A binder for this site has to satisfy two kinds of chemistry at once. The target offers a greasy surface built from Ile179, Pro199, Phe200, Ile230 and Leu239, but charged Arg176, Glu231 and Asp265 sit around it, along with exposed backbone that can hydrogen-bond. The target is a gamma-glutamylcyclotransferase AIG2-like domain-containing protein from Archaea, and the binder is a 92-residue helical minibinder. Every structure here, and every gain, loss or tie, is a computed estimate, not a measurement.

Target sequence: MQFYFAYGSNLDYDDWSLWCSRKNANPEGLVEYKRAFLPGFTVKYSHYSSGREGGAANLYPVTNNLVGTYGALFQIDENCLELLDSKEGHPSHYQRINVEVLDDDGKSLDAITYISKKYDSNDFFLPTEKYHNLIHNGMQRRNMPVNDIELAKQNLDNSDCGFIIAYGTLKKGMEREQIMPGEFVSNGKIKGDLYDLGPFPGLLDGDGEVMCEIYYSRNMESDIGFLDQIEGTNLIPPLYERRLIPVECDDGKLRFGICYFYCGDVAGYALISNGIWSE

Starting binder: MKEIRQKFLLIKKLLIIVIVALLKKGYGINAELVKIIREVLQKAFEENREEFKEFVKKHGPSAQFEFFDDPERLQKLLEKAEKAIEKRKKEQ

Here is the predicted structure of the unmutated complex.
């Protein structure tokens, strides 16, 4: 039993089933497991597919693992692996690689996925509307963002786009809102225990529920560099540490965002039992 | 360890106050400038260590986050931060 991370046409089960039918193959070996996020890879329409007569989705590694690509995890058996290899034209068209993904509970899992090395990351081939919609609708049906795939369709850079989670003084209506980078997207909820440290809250691992805001950045490296300095991430000992976590957003979408967790001991500080920082 | 992080929380508070003030004056703030401002604030804290101790002794430990709320102390911090930023510009 293996995990397979899908970011392309296999997000559409009818498309997968149709392909299998044409090959007299059983489609049932592709079993949906969870939604997922692949850090450190960006999606682009940089592979030409003669079968689709247009651009096909591909992934490229980026040095900034603060960003990544949304997709779905499937459990697959050995027969399904052989079918996927055939459909992807492995090894000559797409190559099977091993990746580490985050599932929608924030757990790290090993999976396979497929990338093409035939073309440069700067190559662009316009996808057909039908092909693009397999991915777009596949993301939407799973309540995942379509930002990156829509930018990819326009041949626009998505390699520095991501989400940032605010639960403290940088929230709307709070004292320091004016320095918060990015654009507000939604309210949300994250898992953890929130403490009153005096001038700031501190988020720790725990079973509590913490109310937060989600912001979209197109300048993640720069914005996170700024926030790291504010949060004292590089201090010795660190004041807060940065983590990439899933967030349940009020608009119904699952997002993965950067969130700062307090590194210190909270003995003697009050738990904020309703999970809401207010000034 | 708790004492060190308490100092870091105070410095973070001052850092944000200074950044907001500089933004209102039209400064562009990035990660490098934030690092410079933090260094200025850490130095200013050490230069005021004895006054800080007397302030906390007089007003209680909960008042430690209010020491630099004094307008004269805050104005000196802002002036030092601006000076450090201008020096950085000249070195470029």
């Amino acid at each position: 039993m293996q995990f397979y991370f899908a970011y392309g046409s296999n997000l559409d089960y009818d498309d997968w089933s149709l392909w299998c039918s044409r090959k007299n193959a059983n489609p049932e070996g592709l079993v949906e497991y969870k939604r997922a996020f692949l850090p450190g890879f960006t999606v682009k329409y940089s592979h030409y597919s003669s079968g689709r007569e247009g651009g096909a989705a591909n992934l490229y590694p980026v040095t900034n693992n603060l960003v990544g690509t949304y997709g779905a995890l499937f459990q697959i058996d050995e027969n399904c692996l052989e079918l996927l290899d055939s459909k992807e034209g492995h090894p000559s068209h797409y190559q099977r690689i091993n990746v580490e993904v985050l599932d929608d509970d924030g757990k790290s899992l090993d999976a396979i996925t497929y990338i093409s090395k035939k073309y440069d990351s700067n190559d662009f081939f316009l996808p057909t509307e039908k092909y693009h919609n397999l991915i777009h609708n596949g993301m939407q049906r799973r309540n995942m963002p379509v930002n990156d795939i829509e930018l990819a369709k326009q041949n626009l850079d998505n390699s520095d786009c991501g989400f940032i989670i605010a639960y403290g003084t940088l929230k709307k209506g709070m004292e320091r809102e004016q320095i918060m980078p990015g654009e507000f997207v939604s309210n949300g909820k994250i898992k953890g225990d929130l403490y009153d440290l005096g001038p700031f809250p501190g988020l720790l691992d725990g079973d509590g529920e913490v109310m937060c805001e989600i912001y979209y950045s197109r300048n993640m490296e720069s914005d996170i560099g700024f926030l790291d300095q504010i949060e004292g991430t590089n201090l010795i000992p660190p004041l807060y540490e940065r983590r990439l976590i899933p967030v349940e957003c009020d608009d119904g979408k699952l997002r993965f965002g950067i969130c700062y967790f307090y590194c210190g001991d909270v003995a003697g500080y009050a738990l904020i039992s309703n999970g809401i920082w207010s000034e | 360890m708790k004492e060190i992080r308490q100092k870091f929380l105070l410095i973070k508070k001052l850092l944000i106050i200074v950044i907001v003030a500089l933004l209102k004056k039209g400064y562009g703030i990035n990660a490098e400038l934030v690092k410079i401002i933090r260094e200025v604030l850490q130095k200013a804290f050490e230069e005021n260590r004895e006054e800080f101790k007397e302030f906390v002794k007089k007003h209680g430990p909960s008042a430690q986050f209010e020491f630099f709320d004094d307008p004269e102390r805050l104005q000196k911090l802002l002036e030092k931060a601006e000076k450090a930023i201008e020096k950085r510009k000249k070195e470029q």

Binder helix 1 supplies most of the contacts, helix 2 adds several, and helix 3 adds Phe65. Each candidate below is compared with the running best, which at first is the starting binder.

### Candidate 1: K2R + L9F + N30Q

In helix 1, Lys2 hydrogen-bonds to the backbone of target Ala267 and packs against Tyr269, while Leu9 sits on Leu197 and Leu239. Asn30, in a loop, only grazes Phe226. As far as binding the target goes, K2R + L9F + N30Q is predicted to be strongly detrimental, so the running best stays. Arg2 gains a salt bridge with Asp265 and Phe9 adds Tyr262, but the neighboring Arg5 loses several contacts. The larger Phe9 ring may disturb the packing around it.

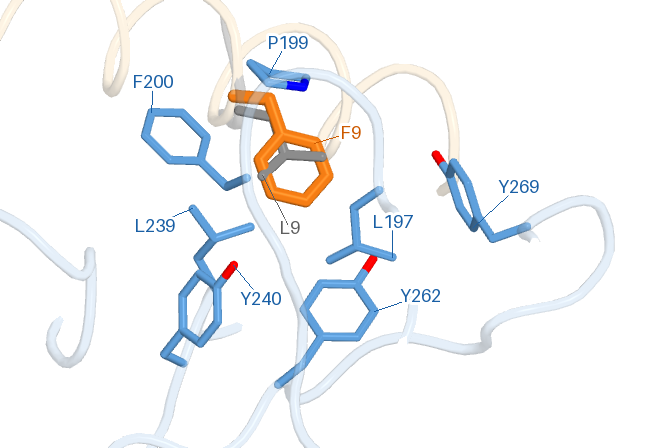
L9F, with the old side chain in gray, the new one in orange and target residues, including Leu197, Leu239 and Tyr262, in blue. The close-ups each come from a single predicted structure, whose polar contacts are dashed; some don't hold up in repeat predictions, and the text doesn't count them.

### Candidate 2: F8I + K13L + R38L

Phe8 packs against target Leu235, Pro237 and Leu239, and Lys13 lies along Pro199 and Phe200. From helix 2, Arg38 hydrogen-bonds to the backbone of Gln229 and Ile230 and touches Leu235. According to the prediction, the F8I + K13L + R38L variant binds the target far worse than the running best, which is kept. The model finds no reliable placement, so there are no new contacts to read. One likely factor is that Leu38 cannot make Arg38's hydrogen bonds.

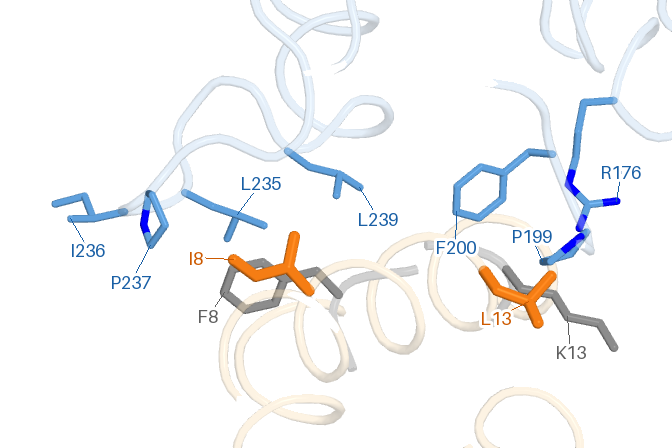
F8I and K13L near target Pro199, Phe200, Leu235 and Leu239.

### Candidate 3: L23V + R38W

Leu23, late in helix 1, packs on target Ile179. Arg38 is again the residue holding the backbone of Gln229 and Ile230. Relative to the running best, L23V + R38W is predicted to make the interaction with the target much weaker, and the running best stands. Again no trustworthy pose emerges. Trp38 is large and mostly nonpolar, so it probably cannot replace Arg38's paired hydrogen bonds, though L23V may contribute too.

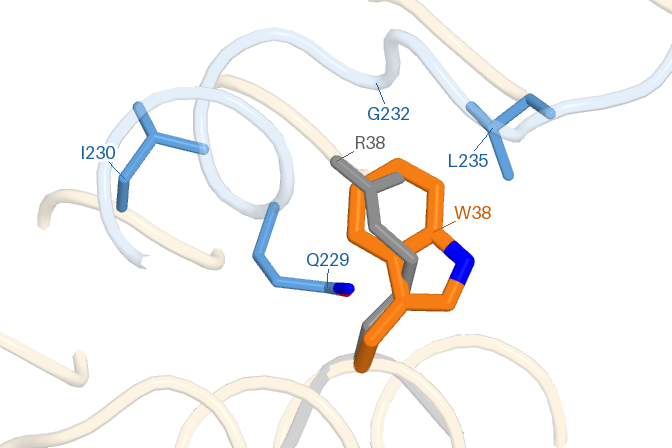
R38W laid onto the earlier design's pose, near target Gln229, Ile230, Gly232 and Leu235.

### Candidate 4: R5Q + K12H + Q42A

Arg5 packs across target Pro237, Leu239, Tyr262, Cys263 and Gly264 and hydrogen-bonds to the backbone of Pro238. Lys12 pairs a salt bridge to Glu231 with packing on Phe200 and Leu239. Gln42 has no steady contact. Summary line: R5Q + K12H + Q42A and predicted binding to the target. Direction: sharply downward. The running best is unchanged, and the variant's pose is too uncertain to interpret. His is less reliably positive than Lys, so a weakened pairing with Glu231 is a plausible part of the loss.

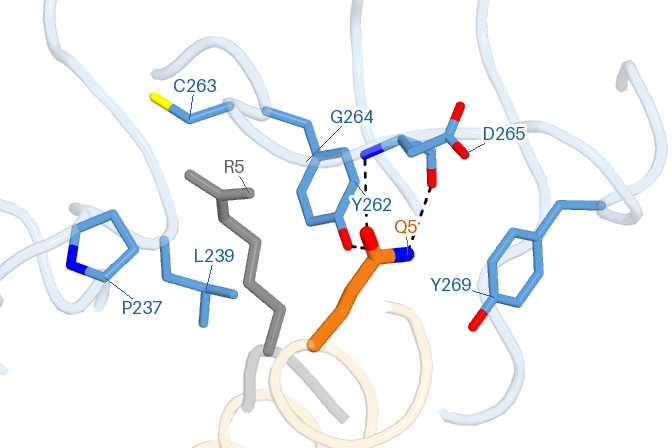
R5Q near target Pro237, Leu239, Tyr262, Gly264 and Asp265.

### Candidate 5: I16K + K35N

Ile16 sits mid-helix 1 against target Arg176, Ile179, Phe200 and Ile230. Lys35, in helix 2, has only a marginal contact with Gln229. The I16K + K35N variant is thought to leave this binder far less able to bind the target, so it is not carried forward. No dependable pose is available. Lys16 would bring a positive charge to a largely nonpolar patch that also holds the target's own Arg176, which probably hurts.

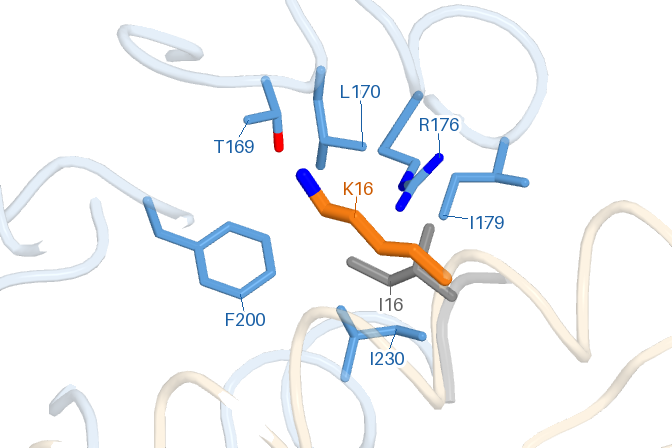
I16K laid onto the earlier design's pose, near target Arg176, Ile179, Phe200 and Ile230.

### Candidate 6: R5Q + L23M

R5Q returns, now beside L23M. As before, Arg5 spans the stretch from Pro237 to Gly264, and Leu23 packs on Ile179. For the binder carrying R5Q + L23M, the predicted association with the target is favored over the running best, and both swaps are carried forward. Gln5 touches fewer residues, keeping Gly264 and gaining a side-chain hydrogen bond to the backbone of Asp265. Met23 stays on Ile179. Gln may suit this spot because it can hydrogen-bond without burying a charge, but the contacts alone do not explain the gain.

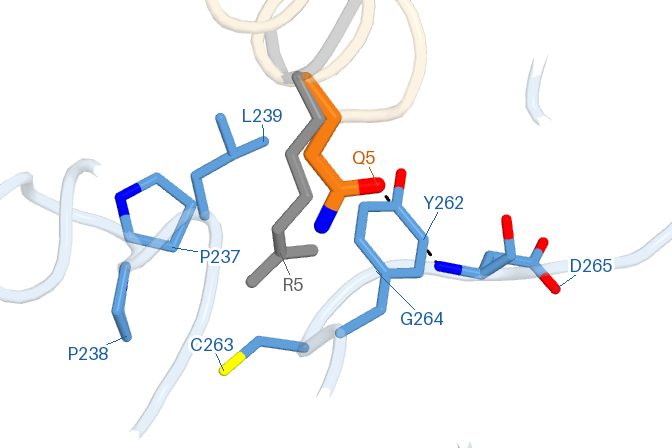
R5Q near target Pro238, Tyr262, Gly264 and Asp265.

### Candidate 7: I29E + A31T

Ile29, in the loop before helix 2, barely reaches target Phe226, and Ala31 packs on Gly225. As far as binding the target goes, I29E + A31T is predicted to be detrimental, and the running best remains. Some contacts do improve: Thr31 hydrogen-bonds to the backbone of Phe226, and Glu29 now lies against Ile179 and Phe226. However, a negative charge beside those two nonpolar residues is probably unwelcome, and Lys2 loses its contacts.

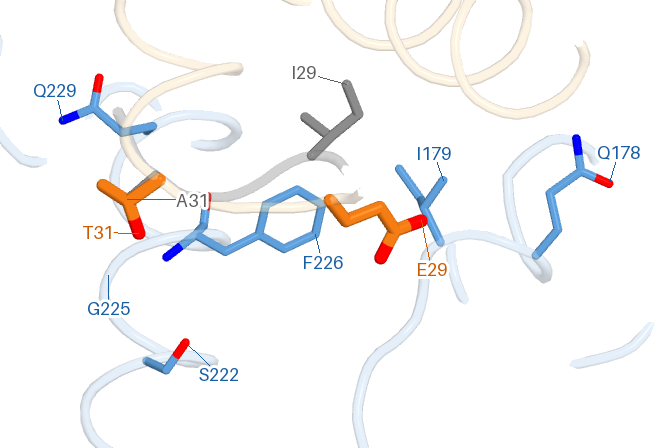
I29E and A31T near target Ile179, Gly225 and Phe226.

### Candidate 8: N30D + F65M

Asn30 grazes target Phe226, and Phe65, in helix 3, packs on Pro199. According to the prediction, the N30D + F65M variant binds the target about as well as the running best, which is retained. Asp30 still only grazes Phe226, and Met65 still covers Pro199. One flexible nonpolar side chain replaces another, which may be why so little changes.

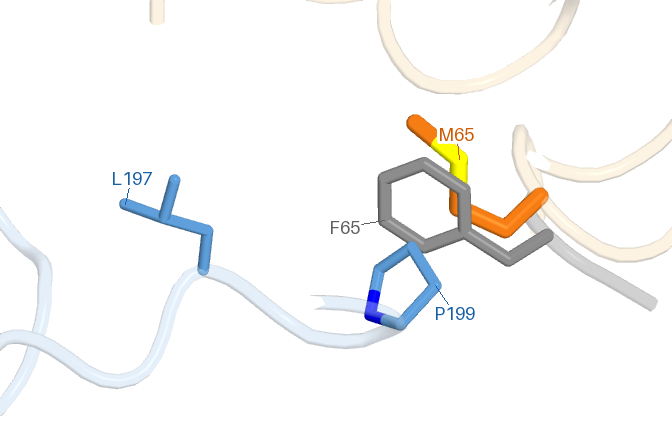
F65M near target Leu197 and Pro199.

### Candidate 9: K12T + I16R

In the running best, Lys12 holds Glu231 and packs on target Phe200, Leu239 and Tyr240, while Ile16 covers Arg176, Ile179, Phe200 and Ile230. Relative to the running best, K12T + I16R is predicted to make the interaction with the target much weaker, so neither swap is kept. Thr12 loses the salt bridge. Arg16 makes its own with Glu231 and hydrogen-bonds to Thr169, but gives up Ile230. The new charge near Arg176 may cost more than those contacts return.

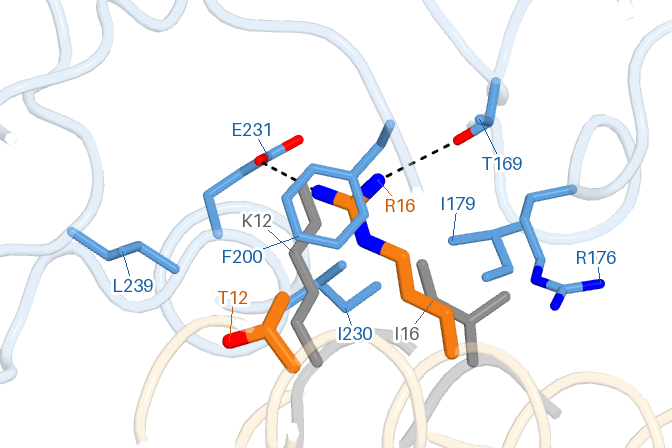
K12T and I16R near target Thr169, Arg176, Ile230 and Glu231.

### Candidate 10: Q6W + N30L

Gln6 hydrogen-bonds to target Tyr269, and Asn30 makes its usual slight contact with Phe226. Summary line: Q6W + N30L and predicted binding to the target. Direction: sharply downward. The running best holds. Trp6 finds no steady partner, Leu30 only brushes Ser222, and Lys2 loses Ala267 and Tyr269. Trp lacks the amide that let Gln6 bond to Tyr269, a likely part of the cost.

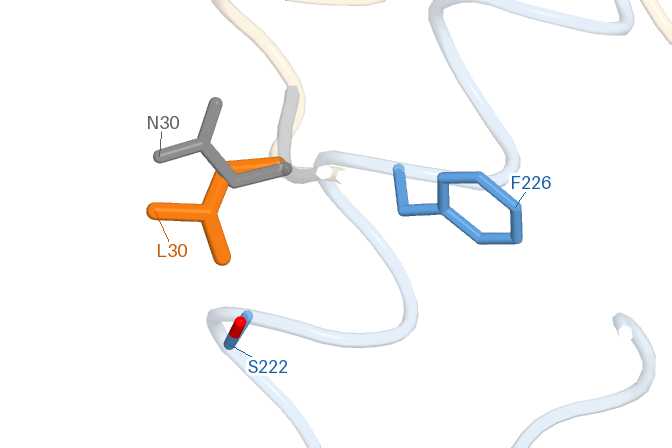
N30L near target Ser222 and Phe226.

### Candidate 11: L9V + I16F

Leu9 packs on target Leu197 and Leu239, and Ile16 on its four-residue patch. The L9V + I16F variant is thought to leave this binder far less able to bind the target, and the running best is unchanged. Phe16 keeps all four contacts, while Val9 shifts to Pro199 and Phe200. The contact list does not explain so large a drop. Phe16's extra bulk may strain the packing.

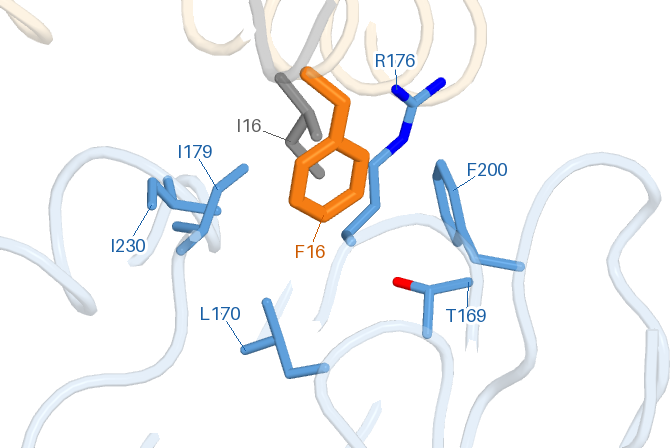
I16F near target Arg176, Ile179, Phe200 and Ile230.

### Candidate 12: Q5S + K12H + V34Q

Gln5 holds Gly264 and the backbone of Asp265, Lys12 pairs with Glu231, and Val34, in helix 2, packs on target Phe226, Gln229 and Ile230. For the binder carrying Q5S + K12H + V34Q, the predicted association with the target is strongly disfavored relative to the running best, which stays. No placement is reliable enough to examine. As in candidate 4, His12 may weaken the pairing with Glu231, but three swaps came together.

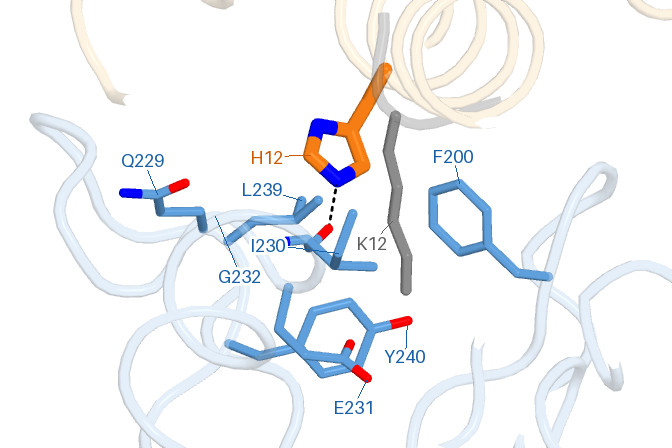
K12H near target Phe200, Glu231, Leu239 and Tyr240.

### Candidate 13: K2E + I16K + F65M

Lys2 contacts target Ala267 and Tyr269, Ile16 covers its nonpolar patch, and Phe65 rests on Pro199. As far as binding the target goes, K2E + I16K + F65M is predicted to be highly detrimental, so the running best continues. Glu2 has no steady contact and Met65 keeps Pro199. Lys16 hydrogen-bonds to Thr169 but leaves Phe200. Its charge is again a poor match for the patch, a probable contributor.

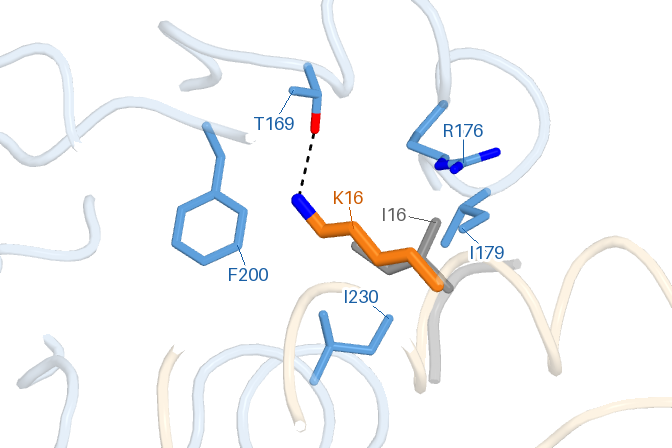
I16K near target Thr169, Arg176, Ile179 and Ile230.

### Candidate 14: K2V + F8M + K12V

Lys2 and Lys12 hold the contacts already described, and Phe8 packs on target Leu235 and Leu239. According to the prediction, the K2V + F8M + K12V variant binds the target far worse than the running best, which is not replaced. Met8 keeps both leucines, but Val2 touches nothing steadily. Val12 retains Phe200 and Leu239 without the salt bridge to Glu231, and that lost charge pairing is a likely factor.

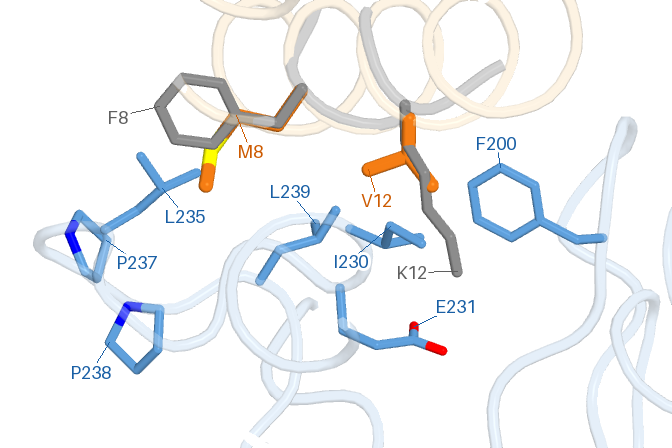
F8M and K12V near target Phe200, Glu231, Leu235 and Leu239.

### Candidate 15: F8Q + L9I + G28K

Phe8 packs on target Leu235 and Leu239, Leu9 on Leu197 and Leu239, and loop residue Gly28 on nothing steady. Relative to the running best, F8Q + L9I + G28K is predicted to make the interaction with the target stronger, and all three swaps are adopted. Gln8 keeps both leucines, Ile9 trades Leu239 for Pro199 and Phe200, and Lys28 remains without a steady contact. Gln5 also gains a hydrogen bond to Tyr262. These contacts do not show which swap matters most.

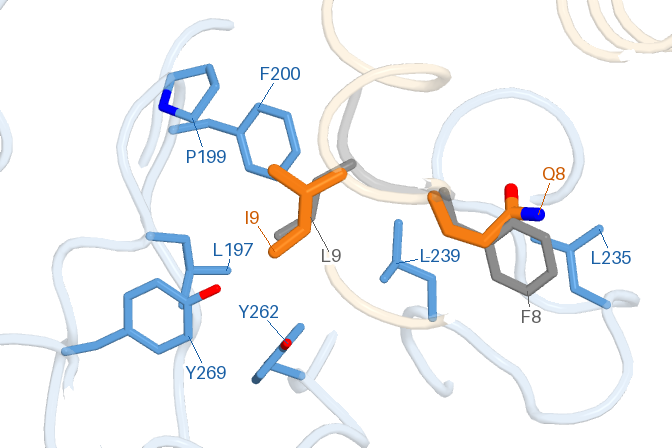
F8Q and L9I near target Leu197, Pro199, Phe200, Leu235 and Leu239.

### The overall best

Candidate 15 is the best design overall, carrying R5Q + F8Q + L9I + L23M + G28K, and it is predicted to bind far better than the starting binder.

Final binder: MKEIQQKQILIKKLLIIVIVALMKKGYKINAELVKIIREVLQKAFEENREEFKEFVKKHGPSAQFEFFDDPERLQKLLEKAEKAIEKRKKEQ

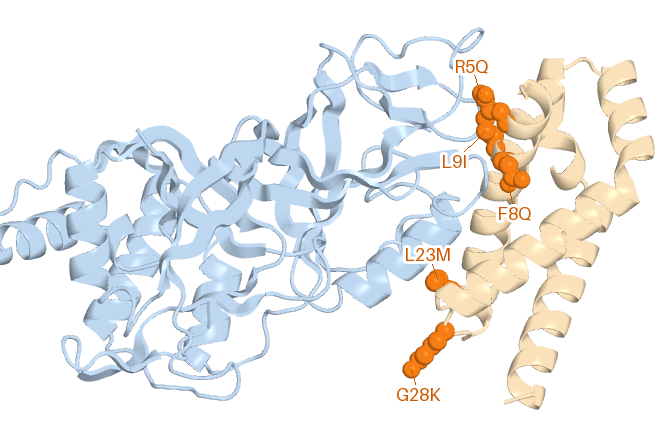
The whole final complex, with the target in pale blue, the binder in pale orange and the side chains that differ from the start as orange spheres.

### What this target wants

The predictions favor a helix 1 that is nonpolar at its center and polar at selected points. Position 16 appears to want Ile: Lys, Arg and Phe all appear in sharply weaker candidates, though always with other swaps. Position 12 favors Lys, which reaches Glu231 while packing on Phe200 and Leu239; His, Thr and Val all accompany large losses. Position 9 favors a mid-sized nonpolar residue, with Ile in the final design. Position 23 accepts Met against Ile179.

Gln at position 5 suits the stretch from Tyr262 to Asp265, and Gln at position 8 is compatible with Leu235 and Leu239. In helix 2, Arg38 is best kept for its hydrogen bonds to the backbone of Gln229 and Ile230, and Val34 for its nonpolar packing. Position 65 tolerates Phe or Met on Pro199. What to avoid, with the caution that grouped swaps demand, is adding charge to the patch around Ile179 and Ile230, or giving up the partners of Glu231 and the exposed backbone.